# Designing a minibinder for a Bacillaceae spore coat protein

The target is a spore coat protein from Bacillaceae, possibly just one domain of it. Its site is largely helical, with flanking loops, and mixes nonpolar and charged side chains.

Target sequence: MLKMTDTGLMAEHLVIHDGVMHRLMDNKLHVQDEKLREIISKQIDILKDHAVTMSKMLGAEESINFDDKNTNTDKHASTVYRDRHIALDGMFTANALAKENYSHSTVMKNKGVKETHVRMAMDQLEIAKEYEKIIKENKWTVQPSSSSEERSQIVKNFKELIG

The starting binder, 81 residues long: MSDAEAFSRIAERALDVVFEKMEEFLDSVSSGDADDDDDDDEEYFLYLLRKALRYRGYFRDPREFWAAYQRVYDRFEELFG

The two are predicted to dock like this:
């Protein structure tokens, strides 16, 4: 049986999915790299699947049809995106949704809803990994590396702390 | 209907379900069936009431939103005020 907590959190997720979907469709429209476009498309498909899943759990599925045909999305060319910014935004979005899904799962009371949101969090982490890979391949961010010496010192300090 | 518009309709429907669950809770309190329920339900009712206000723009007809909102608010105040 659904509790008000389960219902309210899923409704809020669906509202968030609406806002995120508009942004991802805009990213897809403006991206140039075909591999990056494929990642965005997969992210959109996962959000559609999650929305359908939550709507079914809410008992509200009656009229949900996502049309494969496309799209008359309005093109607003007011901002020129670089693929770097699109990829970073998409990765941030996937990580944020993973955090929200998992955080909500910890307070959800219906076992099926809780387990579903854990799975939804994992789906988002897989998307974030795909973005991370293309970001690294294109050197679109700088991430300092640690040396083995630095890592060894961390372990040594920890061992001294705990005795 | 575009995928973007479909998401907006899903969000509107989800908010309708929130009101349905709020009314179900109030019905259970009125009948006495909710006496064994967790106190969290009352707190989450108030949380949902505030969330509904935040997202009222998803209702295509503001009059329907405010009618539903006032109905659950007035019933809550009568039962818990």
């Amino acid at each position: 049986m659904l509790k008000m907590t389960d219902t309210g959190l899923m409704a809020e997720h669906l509202v968030i999915h609406d806002g995120v979907m508009h942004r991802l469709m805009d990213n897809k429209l403006h991206v140039q790299d075909e591999k990056l476009r494929e990642i965005i498309s997969k992210q959109i498909d996962i959000l559609k699947d999650h929305a359908v899943t939550m709507s079914k759990m809410l008992g509200a599925e009656e009229s949900i049809n996502f049309d494969d045909k496309n799209t008359n999305t309005d093109k607003h060319a007011s901002t020129v995106y670089r693929d770097r910014h699109i990829a970073l935004d998409g990765m941030f979005t996937a990580n944020a949704l993973a955090k929200e899904n998992y955080s909500h799962s910890t307070v959800m009371k219906n076992k099926g809803v809780k387990e579903t949101h854990v799975r939804m969090a994992m789906d988002q982490l897989e998307i974030a990994k795909e973005y991370e890979k293309i970001i690294k391949e294109n050197k679109w961010t700088v991430q300092p590396s640690s040396s083995s010496e630095e890592r060894s010192q961390i372990v040594k300090n920890f061992k001294e702390l705990i005795g | 209907m575009s995928d973007a518009e479909a998401f907006s309709r899903i969000a509107e429907r989800a908010l309708d379900v929130v009101f349905e669950k709020m009314e179900e809770f109030l019905d259970s309190v009125s009948s006495g069936d909710a006496d064994d329920d967790d106190d969290d339900d009352e707190e989450y009712f108030l949380y949902l009431l505030r969330k509904a206000l935040r997202y009222r723009g998803y209702f295509r007809d503001p009059r329907e939103f405010w009618a539903a909102y006032q109905r659950v608010y007035d019933r809550f105040e009568e039962l818990f005020g």

All structures and binding effects here are computed predictions, not experimental findings. Each trial changes the template, meaning the best binder so far, and is compared with it.

## R13T/L48Y

The starting binder has no reliable pose, so its Arg13 (first helix) and Leu48 (second helix) have no assignable partners. Suppose R13T/L48Y is introduced: what happens to binding?

Prediction: It probably weakens. The pose remains uncertain, leaving no contacts to explain why. The template stays.

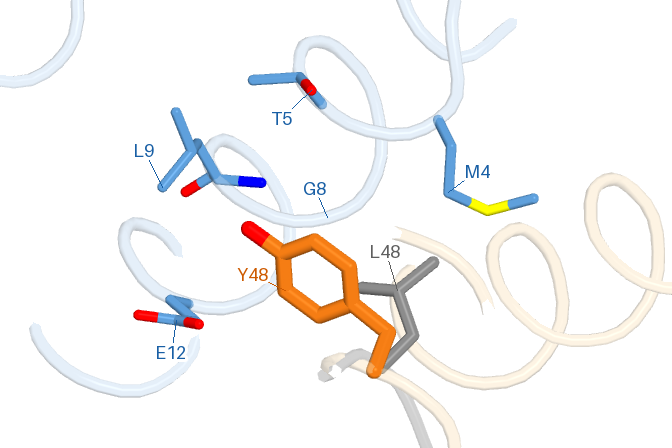
L48Y near target Met4, Thr5, Gly8, Leu9 and Glu12; in close-ups, the old side chain is gray, the new one orange and target residues blue. Only one of the repeated predictions is pictured each time, with dashes for its possible hydrogen bonds; the text goes by what most predictions agree on, which may be fewer bonds.

## A4L/D40E

Binder Ala4, in the first helix, and Asp40, in an acidic loop, also lack known partners. Does A4L/D40E strengthen, weaken or preserve binding?

Prediction: It strengthens it, by this estimate. A credible pose emerges, with Leu4 against target Met21, His22 and Met25, and Glu40 grazing target Thr5. Leucine plausibly suits that methionine-rich patch, though neither change is tested alone. Both enter the template.

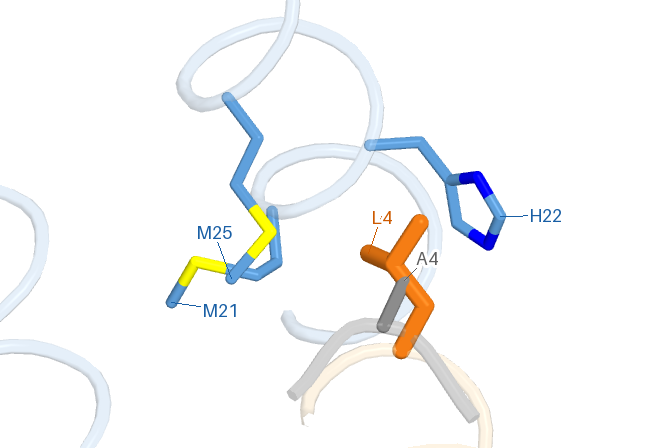
A4L with target Met21, His22 and Met25.

## K51R/Y58F

On the binder's second helix, Lys51 forms a salt bridge with target Glu12, while Tyr58 touches target Val15 and hydrogen-bonds to Asp18. Does K51R/Y58F raise, lower or preserve binding?

Prediction: It lowers it. Although both changes are conservative, the pose becomes unreliable, and neither can be singled out. The template stays.

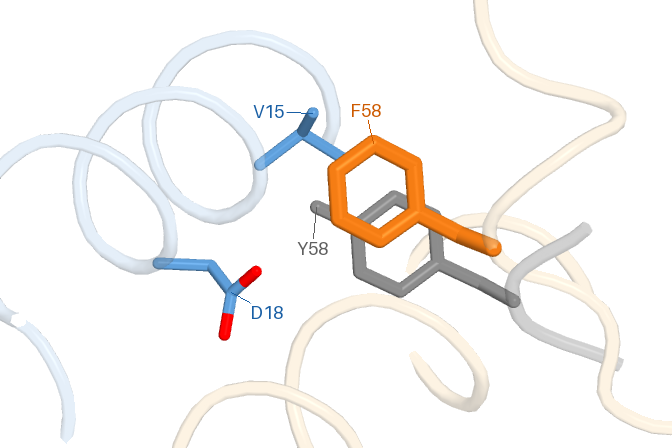
Y58F with target Val15 and Asp18.

## D3H/D39E

Binder Asp3, in the first helix, makes a salt bridge with target Lys48, hydrogen-bonds to the Asp67 backbone and touches Met25 and Phe66. The binder's loop residue Asp39 has no lasting partner. Which way does affinity move with D3H/D39E?

Prediction: Downward. His3 keeps those neighbors but trades the salt bridge for a hydrogen bond, and Glu39 finds no steady partner. Binder Ser8 also loses its hydrogen bond to target Asp18. Losing the charge pair may matter, but neither change is isolated. Both are dropped.

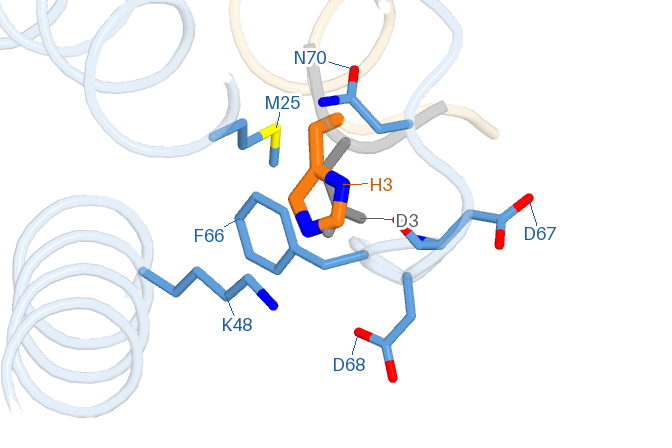
D3H with target Met25, Lys48, Phe66, Asp67, Asp68 and Asn70.

## Y44G

Binder Tyr44, early in the second helix, rests against target Met4 and Thr5. Would you expect Y44G to loosen the binder's hold?

Prediction: No, it tightens it. Gly44 only brushes Met4, but binder Lys21 gains a hydrogen bond to the target's Leu2 backbone, and binder Asp37 pairs with target Lys3. Some contacts with target Thr7 disappear. Removing the ring may let the binder settle better around the target's N-terminus. Y44G joins the template.

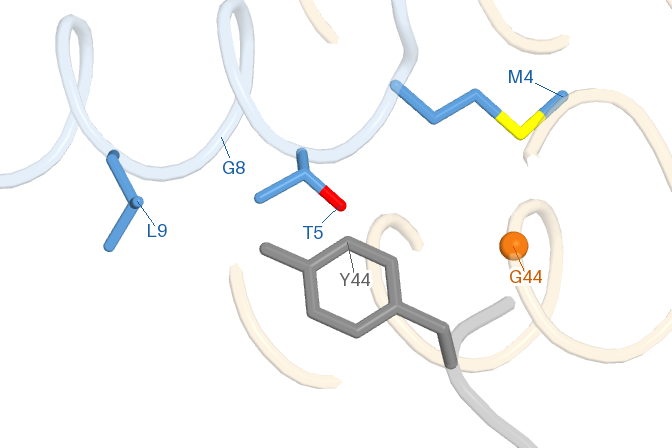
Y44G with target Met4, Thr5, Gly8 and Leu9.

## Y47F

One turn along, binder Tyr47 lies against target Met4, Thr5 and Gly8. Suppose Y47F removes its hydroxyl: what happens to binding?

Prediction: It likely improves. Phe47 keeps Thr5 and Gly8 and exchanges Met4 for Leu9. The hydroxyl had no hydrogen bond to the target, so a wholly nonpolar ring probably suits this surface better. The change is kept.

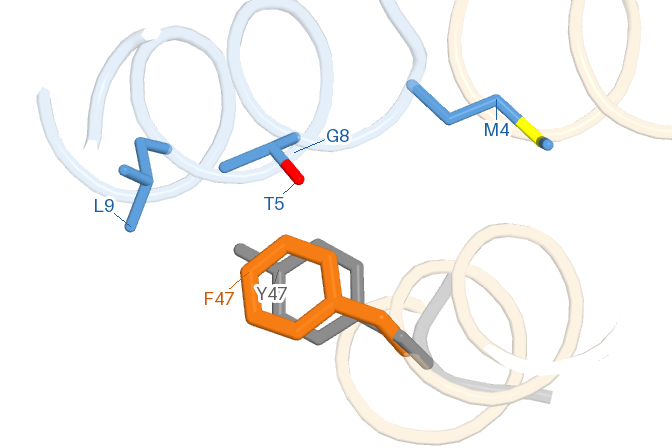
Y47F with target Met4, Thr5, Gly8 and Leu9.

## A14W

Binder Ala14, midway along the first helix, meets target Ala11 and Leu14. What is your best estimate for A14W: stronger, weaker or unchanged binding?

Prediction: Much weaker. The pose shifts, and Trp14 contacts target Ala11 and Glu12 while hydrogen-bonding to the Gly8 backbone. Binder Asp41 gains a salt bridge to target Lys109, but binder Asp3 loses target Lys48 and binder Leu4 loses target Met21. Tryptophan seems too bulky for this close approach between helices. Alanine stays.

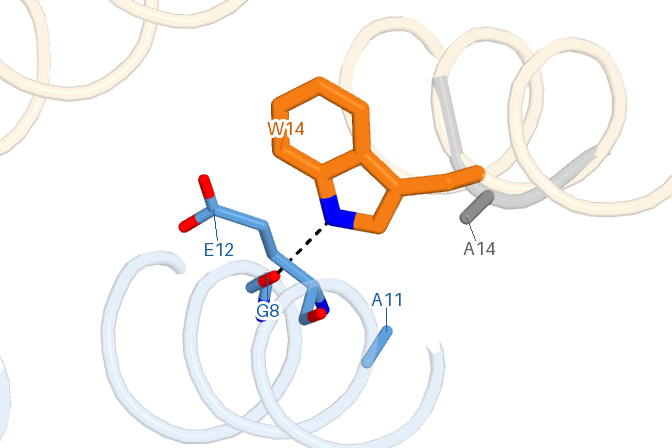
A14W with target Gly8, Ala11 and Glu12, the old binder laid onto the new pose.

## F7M/K51V

Binder Phe7, in the first helix, sits among target His17, Asp18, Met21, Leu47, Lys48, Ala51 and Phe66. Binder Lys51 pairs with target Glu12. Does F7M/K51V raise, lower or preserve binding?

Prediction: It raises it. Met7 keeps those neighbors except Leu47 and Lys48, and Val51 touches Glu12 without a salt bridge. Flexible methionine may fit the pocket more comfortably, but the credit cannot be divided, and the lost contacts do not explain a gain. Both changes are carried forward.

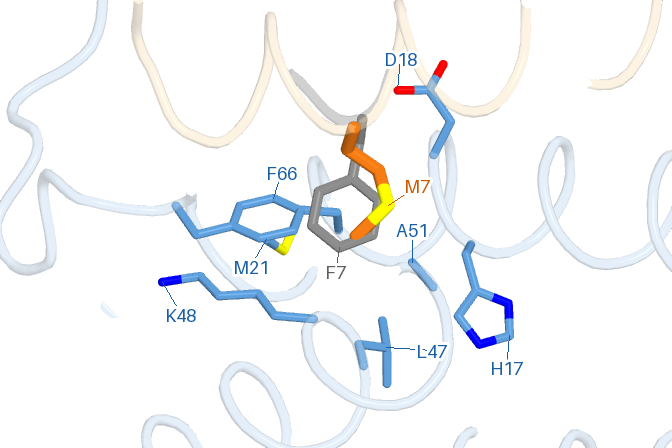
F7M with target His17, Asp18, Met21, Leu47, Lys48, Ala51 and Phe66.

## Y58V

Binder Tyr58 still touches target Val15 and hydrogen-bonds to Asp18. Which way does affinity move with Y58V?

Prediction: It stays about level. Val58 keeps only Val15, while binder Leu15 also reaches that residue and binder Ile10 meets target Ile64. The hydrogen bond appears dispensable here, which cautions against blaming the missing hydroxyl for the K51R/Y58F result. The template keeps tyrosine.

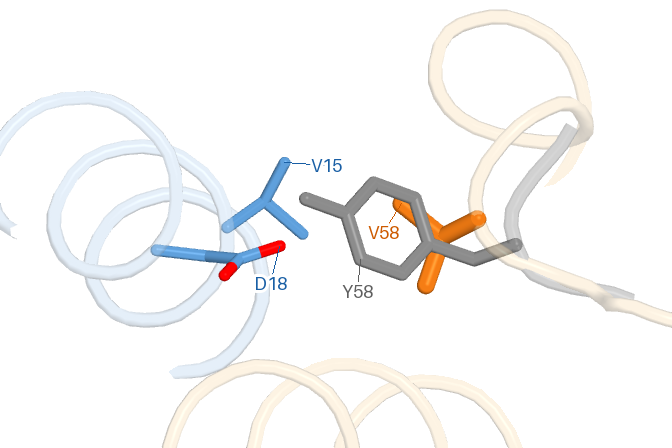
Y58V with target Val15 and Asp18.

## D39E/D41K

In the binder's loop, Asp39 now touches target Lys3 and forms a salt bridge with Lys109, while Asp41 skims target Met4. Would you expect D39E/D41K to loosen the hold?

Prediction: No, the hold is essentially unchanged. Glu39 has no persistent partner, and Lys41 still only skims Met4. The lost bridge, probably exposed to water, seems to contribute little. Neither change is kept.

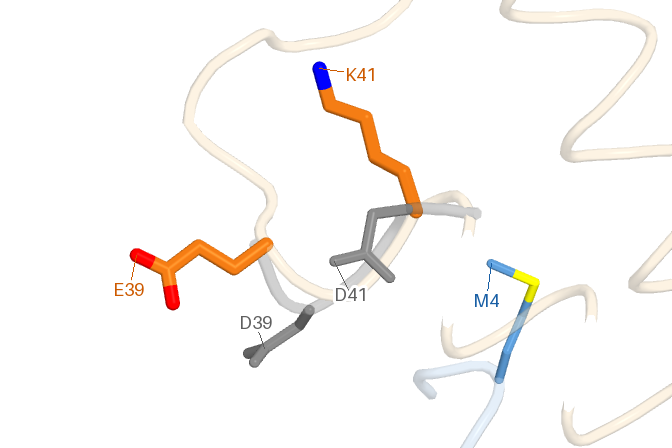
D39E/D41K with target Met4, the old binder laid onto the new pose.

## K21L

Binder Lys21, in the first helix, hydrogen-bonds to the target's Leu2 backbone and lies along Lys3, Met4 and Thr7. Suppose K21L is introduced: what happens to binding?

Prediction: Probably very little. Leu21 touches target Leu2, Met4 and Thr7, and the binder's loop rearranges its salt bridges. Nonpolar contact may make up for the missing hydrogen bond. The template stays.

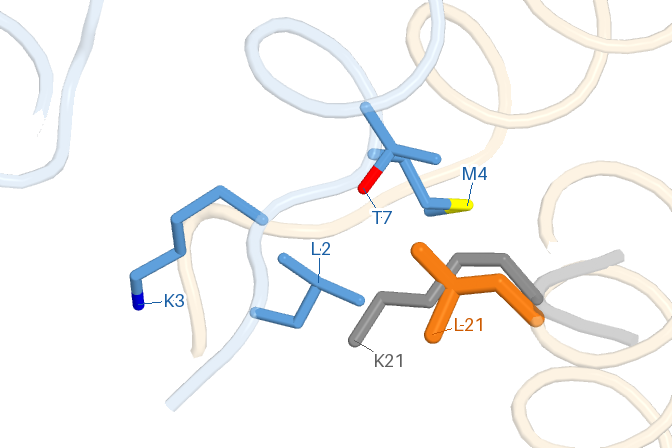
K21L with target Leu2, Lys3, Met4 and Thr7.

## G44P

Binder Gly44 makes only glancing contact with target Met4. Does G44P strengthen, weaken or preserve binding?

Prediction: It roughly preserves it, by this estimate. Pro44 sits against Met4. Proline is often tolerated near the start of a helix and, like glycine, may avoid crowding the target as tyrosine could. Glycine remains.

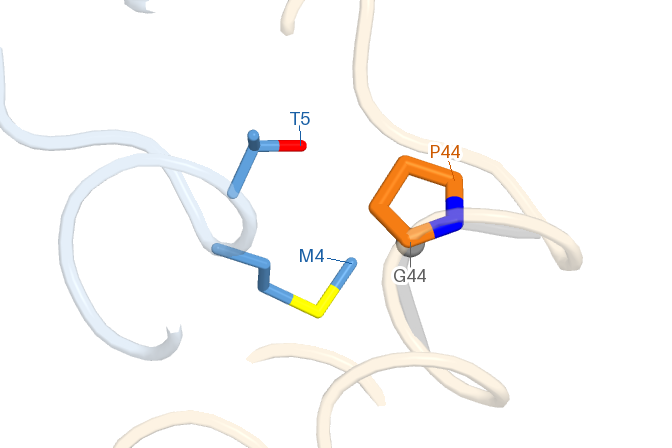
G44P with target Met4 and Thr5.

## F25R

Binder Phe25, late in the first helix, also leans on target Met4. Does F25R raise, lower or preserve binding?

Prediction: It about preserves it. Arg25 still contacts Met4, perhaps using its hydrocarbon stem in place of the ring. Binder Asp39 again loses target Lys109 without evident cost. The template is unchanged.

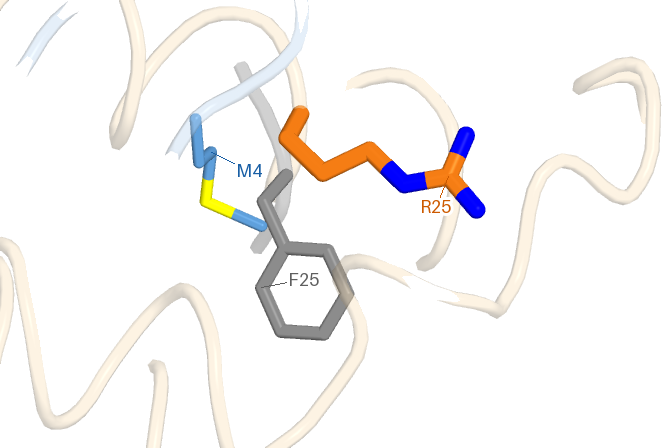
F25R with target Met4.

## K21N/L48M

Binder Lys21 spans target Leu2, Lys3, Met4 and Thr7, and binder Leu48 contacts Met4 from the second helix. Which way does affinity move with K21N/L48M?

Prediction: Sharply downward. Asn21 makes only a hydrogen bond to target Thr7, Met48 touches both Met4 and Thr7, and binder Glu40 loses its hydrogen bond to the Met4 backbone. Short, polar asparagine may leave Met4 less covered, or methionine may fit poorly; the pair cannot be separated. Both are discarded.

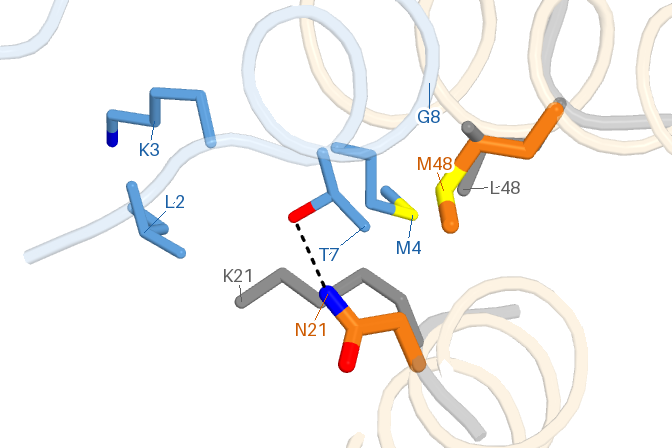
K21N/L48M with target Leu2, Lys3, Met4, Thr7 and Gly8.

## L48F

Binder Leu48 has target Met4 as its sole partner. Would you expect L48F to loosen the hold?

Prediction: Yes, it loosens greatly. Phe48 reaches target Met4, Thr7 and Gly8, but binder Lys21 loses its contacts with target Leu2, Lys3 and Met4. The ring likely disturbs a close fit that favors leucine's shape, consistent with the setbacks involving tyrosine and methionine here. Leucine stays.

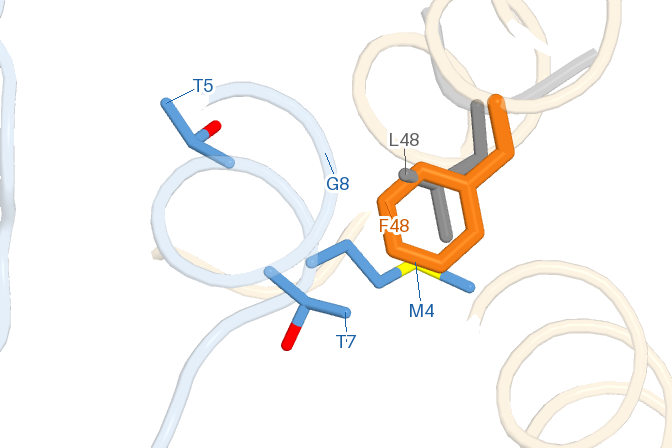
L48F with target Met4, Thr5, Thr7 and Gly8.

## A6E

Binder Ala6, in the first helix, touches Phe66 in a target loop. Suppose A6E is introduced: what happens to binding?

Prediction: Probably little change. Glu6 contacts target Ile64, Asn65 and Phe66 and hydrogen-bonds to the Asn65 backbone. The cost of drawing a carboxylate away from water may cancel these gains. The template stays.

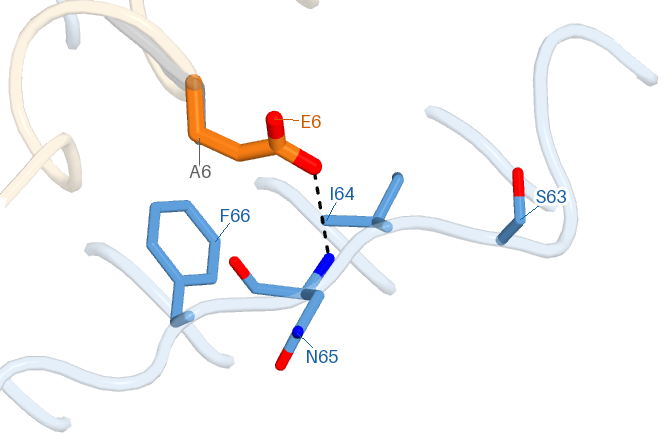
A6E with target Ser63, Ile64, Asn65 and Phe66.

## What this target wants

The best design is the template reached with F7M/K51V, carrying A4L/F7M/D40E/Y44G/Y47F/K51V. It has a confidently modelled interface and is predicted to bind far better than the start.

Final sequence: MSDLEAMSRIAERALDVVFEKMEEFLDSVSSGDADDDDDEDEEGFLFLLRVALRYRGYFRDPREFWAAYQRVYDRFEELFG

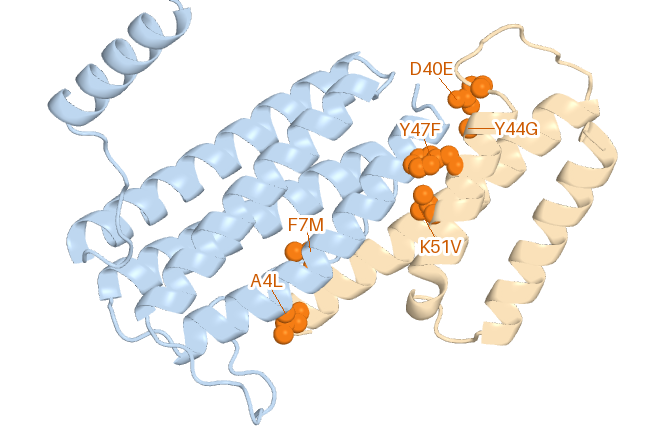
The final complex, with the target pale blue, the binder pale orange and side chains that differ from the start as orange spheres.

Along the binder's first helix, the predictions favor nonpolar Leu4 and Met7 around target Met21, and small Ala14 facing target Ala11 and Leu14. Acidic Asp3 beside target Lys48 looks worth keeping. Of these, only position 14 is changed alone.

On the second helix, they favor a compact residue at 44, phenylalanine at 47 over target Gly8 and Leu9, and leucine at 48 against target Met4. Position 51 need not be charged; binder Arg54 and Tyr55 supply polar partners for target Glu12, though neither is tested.

Binder position 21 accepts lysine or leucine, and positions 6, 25, 39, 41 and 58 tolerate the swaps tried in the later templates. The predictions argue most strongly against large rings at 14 and 48 and against K21N/L48M, and they disfavor tyrosine at 44. On this target, a side chain that touches more is not necessarily predicted to bind better.